The target was a bacterial ferrous iron transporter FeoA-like domain-containing protein.

Target sequence: MVSLVEIKVGQRVEILDFIDSTVSRFFSCFGIEKGQQITCIAKPGPVIIQRNQQEIAVGRDLSKQIYVKVI

Starting minibinder sequence: GVIIARAEAEVPDPEDPSVRARAEVSLEARPGLPPYVAVRIYDLRLPRGAPPRTLTIPEEDVDEPFLAWLARRSPEIARLVLAVLAQ

In silico complex, binder last:
């Protein structure tokens, strides 16, 4: 288990959990939920994640608050 | 959610510059969330109603490295993002 900020470009991960419900609610509004698989496509400053036709830029502070596993 | 600012243009598709797309960029707010920029890219070859490709970024996370990355993919979309943030 690692945080989203730690993954490398090209890695595919499964979302395991969020640090608290506020963080969970924020990502849920953009369709990012526990159990989903996402790919890191870039890390220019924020971590850019992709699922299907949806890309989301996640700032470094928020990326530390999402727990994932590399798959 | 509430749209605070909006811009749109026909642009070359970021994934294939020979294809035309419509980019809609908005600065949006929802209760309980920080403001965020939403980019919606509609491939003009597809039927009306086809879902767009999207890019979402919280306003606070729009920094120079992000804009440089975005501009390499599409200078036109990067300009739209800057335009909505300037409003």
């Amino acid at each position: 288990m690692v945080s989203l900020v730690e993954i490398k470009v090209g890695q595919r991960v499964e979302i395991l959990d969020f640090i608290d419900s506020t963080v969970s609610r924020f990502f849920s509004c953009f369709g990012i939920e526990k159990g989903q698989q996402i790919t890191c496509i870039a890390k220019p400053g924020p971590v850019i994640i992709q699922r299907n036709q949806q890309e989301i830029a996640v700032g470094r502070d928020l990326s530390k608050q999402i727990y994932v596993k590399v798959i | 959610g509430v749209i605070i600012a909006r811009a749109e243009a026909e642009v070359p598709d970021p994934e294939d510059p020979s294809v035309r797309a419509r980019a809609e960029v908005s600065l949006e707010a929802r209760p309980g969330l920080p403001p965020y920029v939403a980019v919606r890219i509609y491939d003009l070859r597809l039927p009306r109603g086809a879902p767009p490709r999207t890019l979402t970024i919280p306003e606070e996370d729009v920094d120079e490295p992000f804009l440089a990355w975005l501009a390499r993919r599409s200078p036109e979309i990067a300009r739209l993002v800057l335009a909505v943030l300037a409003q």

All structures and binding changes were computed rather than measured, with each outcome reflecting how a structure prediction model rated that variant's interface.

## Arg30 to tyrosine

The first variant put tyrosine in place of Arg30, a binder loop residue that hydrogen-bonded to the backbone of target Cys29. Predicted binding was weaker. Tyrosine found no steady contact, so the lost bond was a plausible cause. The starting design remained the parent, meaning the best design so far and the basis for the next swap.

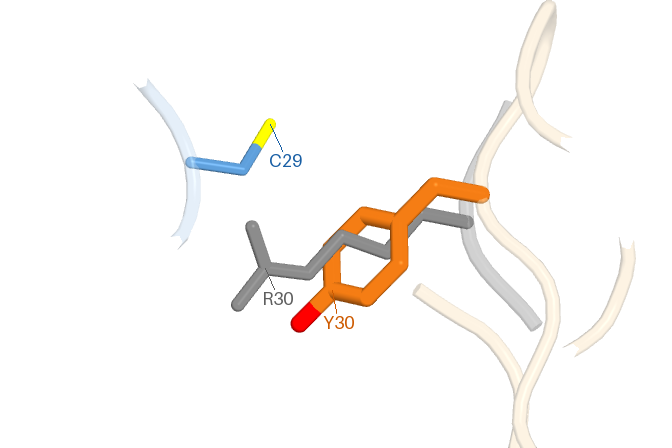
Tyrosine (orange) is shown in place of binder Arg30 (gray), with target Cys29 in blue. Each close-up shows one of several predicted models, with close polar atoms joined by dashes; some don't hold up in repeat predictions, and the text doesn't count them.

## Thr56 to leucine

Next came leucine in place of Thr56, on the binder's fourth strand. Threonine touched target Phe30 and made backbone hydrogen bonds to target Glu55 and Ala57, pairing the two proteins strand to strand. The calculation strongly disfavored the swap. Leucine kept those interactions, while binder Asp61 shifted its packing from target Gly59 to Pro46. That hinted at a changed fit, but hardly explained so large a loss.

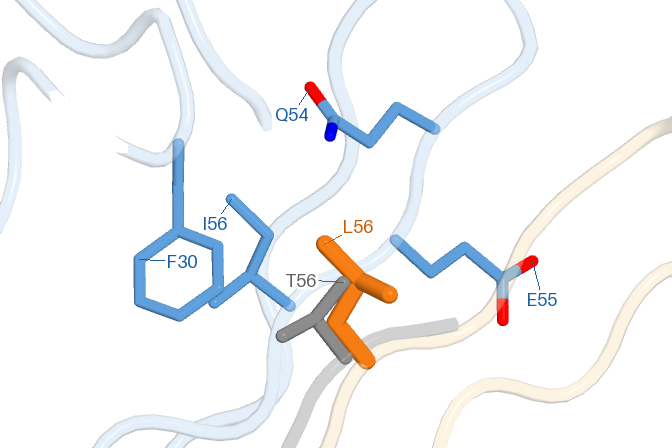
Leucine replaces binder Thr56 beside target Phe30, Gln54, Glu55 and Ile56.

## Leu82 to arginine

In the binder's second helix, arginine went in place of Leu82, which had no steady contact with the target. Predicted binding was stronger, and this variant became the parent. Arginine made no lasting contact either, so any benefit was presumably indirect, perhaps through the binder's fold or overall charge.

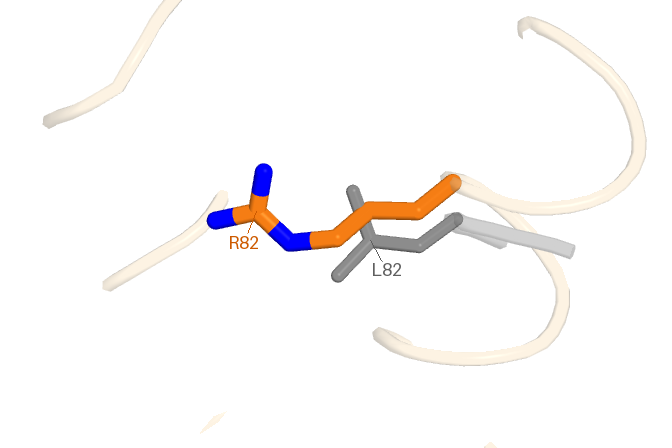
Arginine replaces binder Leu82, with no target residue near enough to draw.

## Leu44 to arginine

Arginine was then tried in place of Leu44, a binder loop residue away from the interface. The score was essentially unchanged, and the swap was not kept. The new side chain also stayed clear of the target, suggesting that extra positive charge did not help just anywhere.

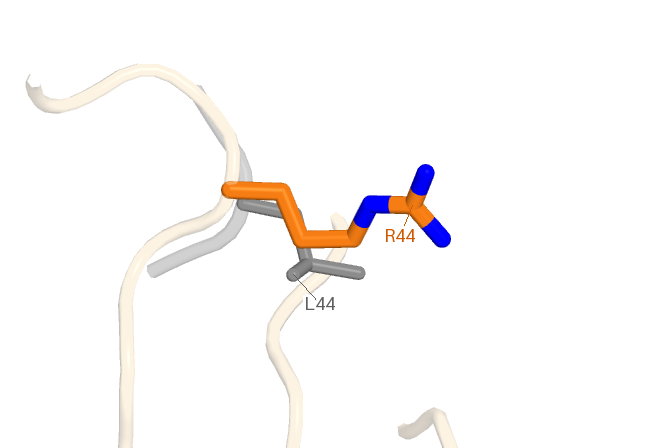
Arginine stands in place of binder Leu44, with no target residue in range.

## Pro58 to arginine

On the binder's fourth strand, arginine went in place of Pro58, which rested against target Phe26. The swap was computed to be favorable and joined Arg82 in the parent. Arginine retained the Phe26 contact and also reached target Leu62. The long hydrocarbon stem of its side chain probably covered this hydrophobic patch better than the compact proline ring had.

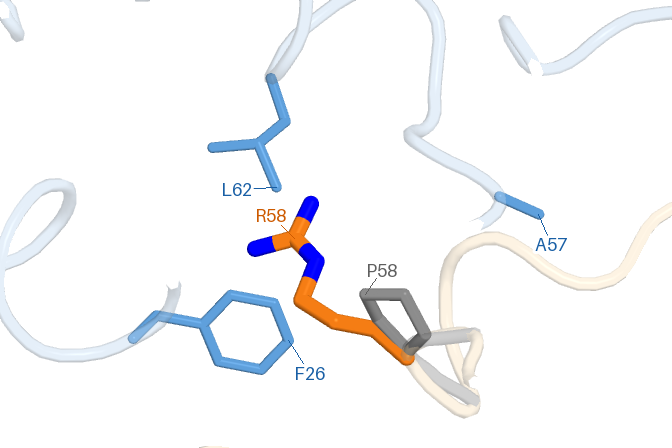
Arginine replaces binder Pro58 near target Phe26, Ala57 and Leu62.

## Thr56 to tyrosine

This variant carried tyrosine in place of binder Thr56, which lay against target Phe30 and paired with the target strand. It scored about level with the parent, so threonine stayed. Tyrosine preserved those interactions and added target Gln54 and Ile56, the latter now also touched by binder Leu55. Bulk alone therefore seemed unlikely to explain the earlier leucine result here. One possibility was that threonine and tyrosine both suited a strand better than leucine did.

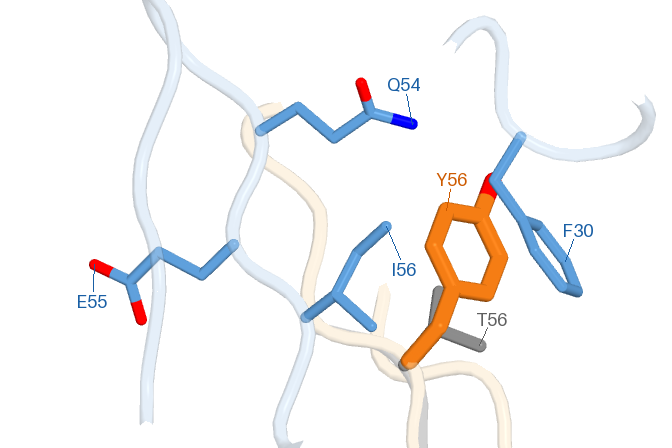
Tyrosine appears in place of binder Thr56 among target Phe30, Gln54, Glu55 and Ile56.

## Ile57 to methionine

One position along the binder strand, methionine went in place of Ile57, which contacted target Ala57. The swap was predicted to be tolerated, with no gain to carry forward. The longer, more flexible side chain touched target Pro46 as well as Ala57, and binder Asp63 also met that proline. These additions apparently counted for little.

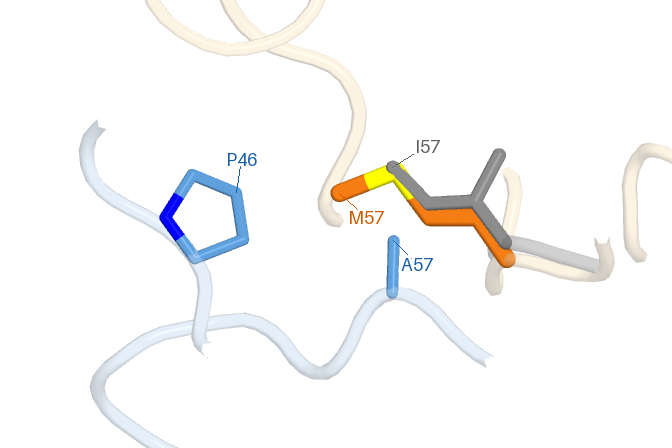
Methionine replaces binder Ile57 beside target Pro46 and Ala57.

## Tyr36 to isoleucine

The binder's third strand received isoleucine in place of Tyr36, which leaned on target Phe30. Predicted binding hardly moved, and the parent stood. Isoleucine touched both Phe26 and Phe30 on the target helix, while binder Leu33 lost contact with target Cys29. The gain and the loss may have offset each other.

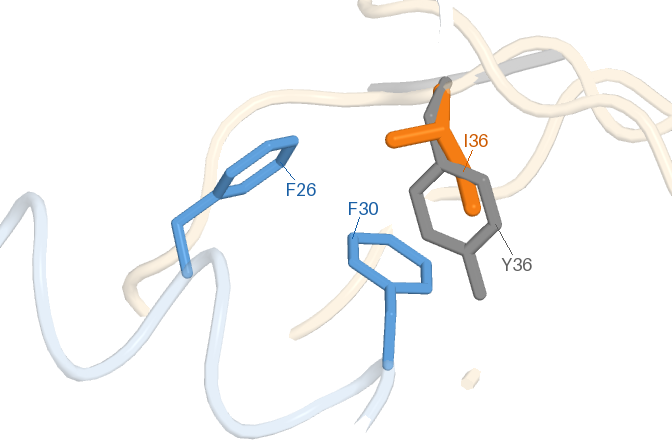
Isoleucine is drawn in place of binder Tyr36, with target Phe26 and Phe30.

## Asp61 to arginine

Arginine was next put in place of the binder's Asp61, a loop residue that sat against target Gly59 and hydrogen-bonded to its backbone. This variant was far inferior by the score. Arginine still touched Gly59 and formed a salt bridge with the target's own Asp61, but the backbone bond disappeared, and binder Arg58 lost target Leu62. The short aspartate probably anchored the loop in a way that the new charge pair could not replace.

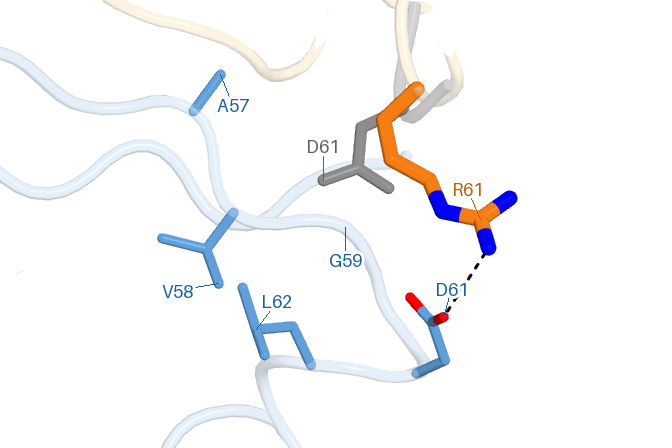
Arginine replaces binder Asp61 near target Ala57, Val58, Gly59, Asp61 and Leu62.

## Arg73 to lysine

In the binder's first helix, lysine went in place of Arg73, which formed a salt bridge with target Glu55. The calculation had no real preference, and arginine was retained. Lysine kept the positive charge but made no steady target contact, which suggested that the bridge contributed little.

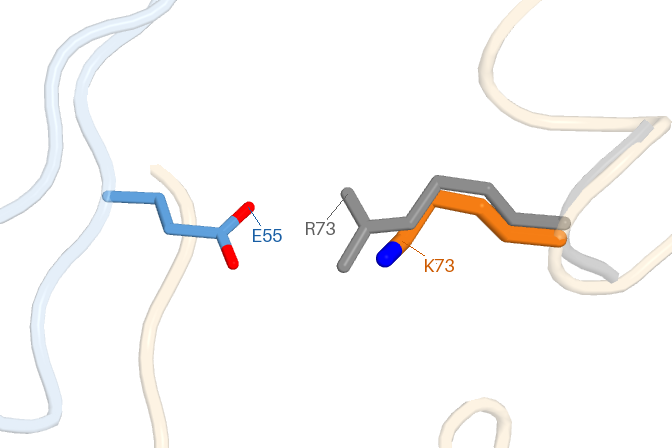
Lysine is shown in place of binder Arg73, alongside target Glu55.

## Tyr36 to valine

Another variant placed valine on the binder's third strand in place of Tyr36, the neighbor of target Phe30. Predicted binding stayed about the same, leaving the parent unchanged. Valine touched target Phe26 instead, and binder Arg30 took over from Leu33 against target Cys29. As with isoleucine, an aromatic ring appeared unnecessary here.

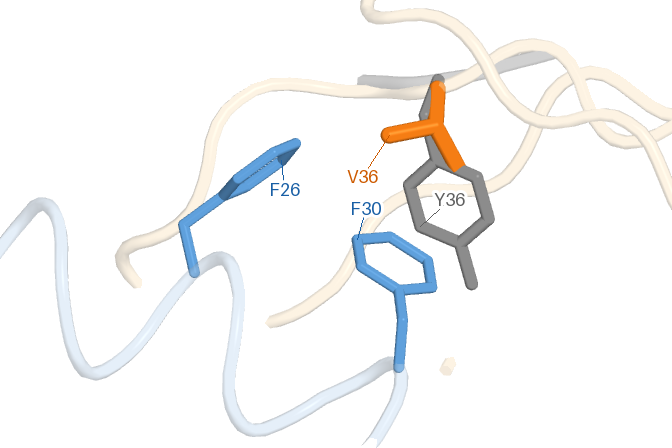
Valine replaces binder Tyr36 near target Phe26 and Phe30.

## Arg73 to glutamate

Glutamate in place of binder Arg73 reversed the charge of the residue that paired with target Glu55. The reversal was predicted to be tolerated, though it offered no advantage and was not adopted. Glutamate had no steady partner on the target. Together with the lysine variant, this argued that the salt bridge was dispensable.

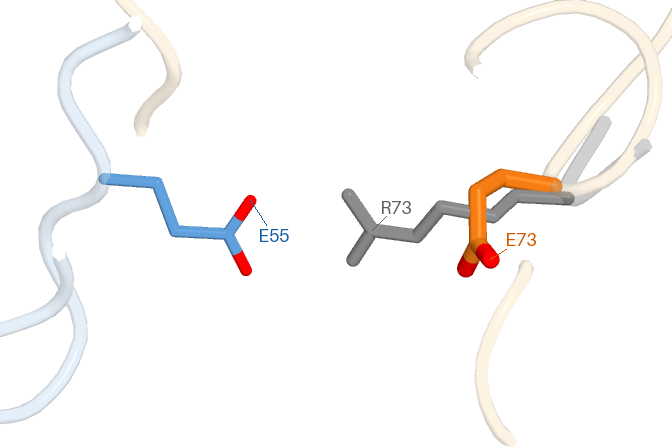
Glutamate appears in place of binder Arg73, with target Glu55.

## Ile57 to leucine

Leucine was tried in place of Ile57, the binder strand residue lying against target Ala57. The variant was neither superior nor inferior by the score, so isoleucine remained. Leucine made the same contact, and the position seemed to accept hydrophobic side chains of several shapes.

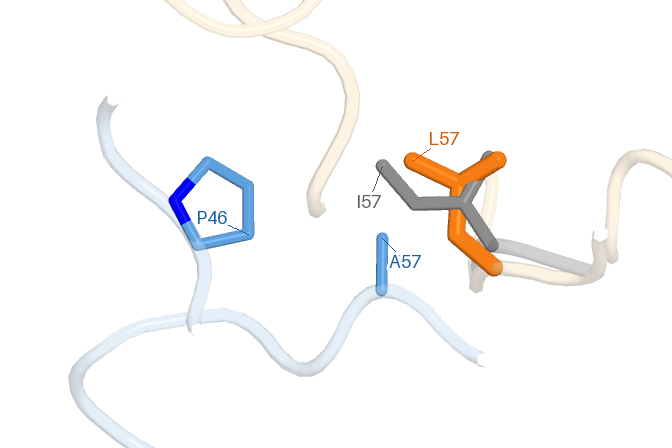
Leucine replaces binder Ile57 next to target Pro46 and Ala57.

## Leu55 to tyrosine

On the same binder strand, tyrosine went in place of Leu55, which touched target Glu55. The swap was computed to be unfavorable and was dropped. Tyrosine touched the same residue, so the contacts did not explain the loss. Its larger ring may have been harder to fit beside the paired strands.

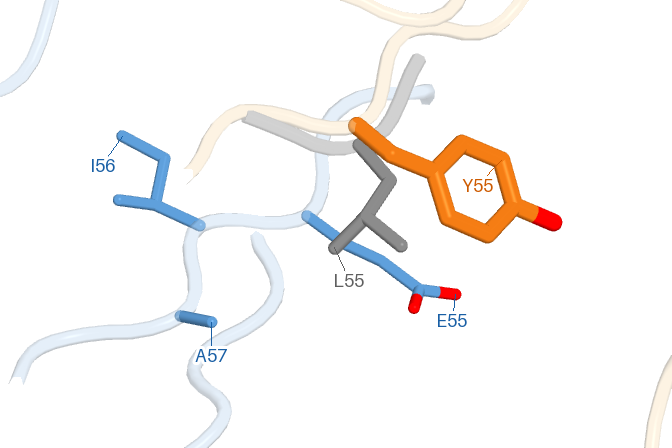
Tyrosine stands in place of binder Leu55 by target Glu55, Ile56 and Ala57.

## Thr54 to histidine

Then came histidine in place of binder Thr54, whose backbone hydrogen-bonded to those of target Gln53 and Glu55. The change was computed to be neutral, and threonine stayed. Histidine maintained the bonds and added a contact with target Gln54. This position likely contributed mainly through its backbone.

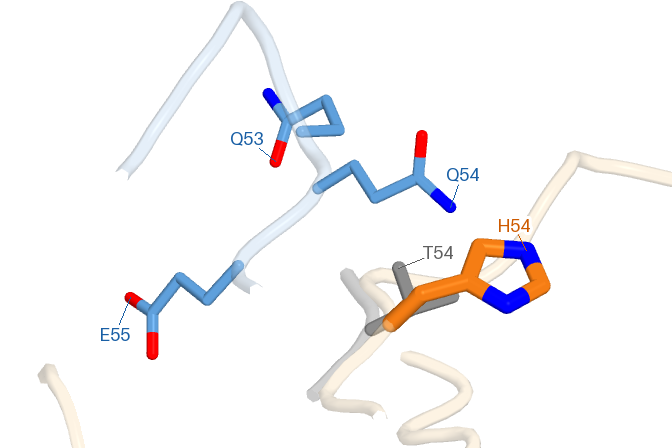
Histidine replaces binder Thr54 alongside target Gln53, Gln54 and Glu55.

## Arg6 to aspartate

The binder's first strand took aspartate in place of Arg6, which made no steady target contact. Predicted binding was much as before, and the swap was set aside. Aspartate did not engage the target either, so the charge at this site seemed unimportant.

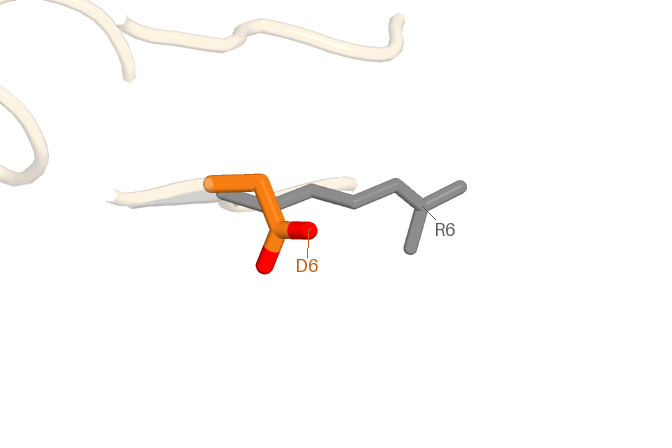
Aspartate replaces binder Arg6, with no target residue close enough to show.

## Leu33 to glycine

Glycine in place of Leu33 removed a binder loop side chain that lay against target Phe26 and Cys29. The calculation rated the two designs about equally, and the parent was kept. Glycine made no steady contact, but binder Arg30 now touched Cys29. Either that compensated, or the leucine had contributed little.

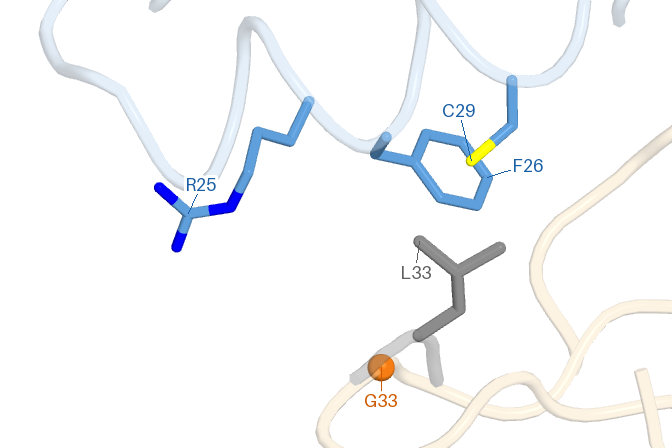
Glycine is drawn in place of binder Leu33, with target Arg25, Phe26 and Cys29.

## Ile41 to valine

In the binder's third strand, valine went in place of Ile41, a residue outside the interface. The score barely differed, and isoleucine was retained. Valine, one carbon smaller, likewise made no target contact and presumably left the binding surface undisturbed.

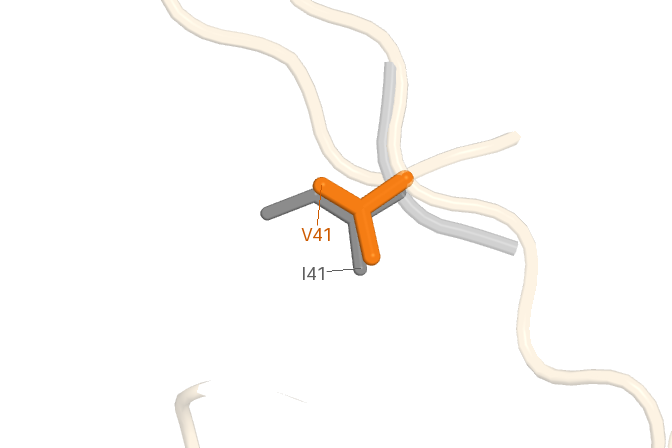
Valine replaces binder Ile41, with no target residue within drawing range.

## Arg58 to valine

Valine was put in place of binder Arg58, which contacted target Phe26 and Leu62. The swap was predicted to be damaging, so arginine stayed. Valine kept both contacts and even added backbone hydrogen bonds to target Ala57 and Gly59. Binder Arg30, Thr56 and Glu59 also gained contacts with target Cys29, Ile56 and Pro46, respectively.

However, binder Leu33 parted from target Cys29, binder Pro34 from target Phe26, and binder Asp61 lost its hydrogen bond to target Gly59. Those losses may have outweighed the gains, especially the last, which had also occurred with arginine at binder position 61.

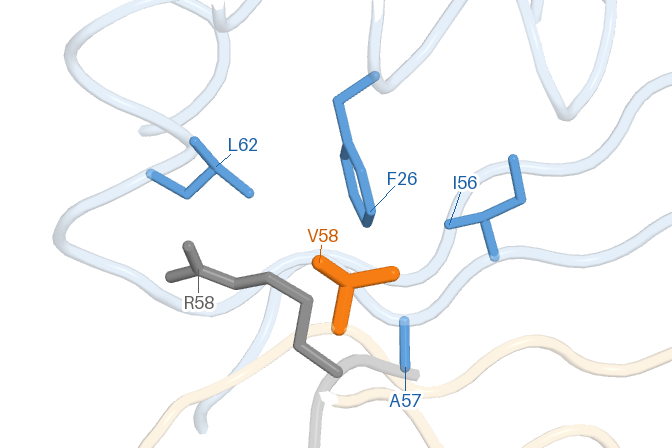
Valine replaces binder Arg58 among target Phe26, Ile56, Ala57 and Leu62.

## The resulting design

The best design carried arginine in place of both Leu82 and Pro58. Its predicted binding was far stronger than that of the starting design, and its interface was modelled with confidence.

Final sequence: GVIIARAEAEVPDPEDPSVRARAEVSLEARPGLPPYVAVRIYDLRLPRGAPPRTLTIREEDVDEPFLAWLARRSPEIARLVRAVLAQ

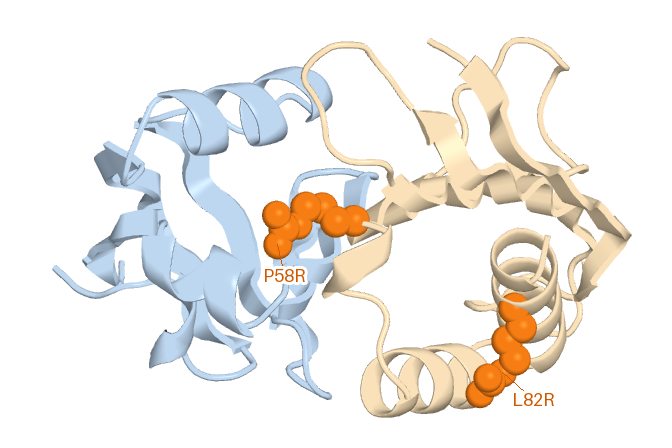
The final complex shows the target in pale blue and the binder in pale orange, with binder Arg58 and Arg82 as orange spheres.

What did this target want from a binder? The predictions favored a strand paired with the target's own, with the backbones of binder Thr54 and Thr56 bonded to target Gln53, Glu55 and Ala57. Along that binder strand, they accepted threonine or histidine at 54, preferred leucine to tyrosine at 55, accepted threonine or tyrosine at 56, and allowed several hydrophobic residues at 57. Arginine did best at 58, against target Phe26 and Leu62, and aspartate was preferred at 61, bonded to the backbone of target Gly59. Binder Arg82 helped for reasons the contacts did not reveal.

Hydrophobic contacts flanked the strand. Binder Leu33, Pro34 and Tyr36 met the target helix around Phe26 and Phe30, where positions 33 and 36 tolerated smaller residues. Binder Pro65, Phe66 and Trp69 together covered target Ala42, Pro44, Pro46, Ile48 and Ala57, although no variant tested their importance.

The calculation weighed most heavily against leucine at binder position 56 and arginine at 61, and it also disfavored valine at 58, tyrosine at 55 and, in the starting design, tyrosine at 30. Overall, the predictions favored preserving the fit of the strand and its adjoining loop over simply adding contacts or salt bridges.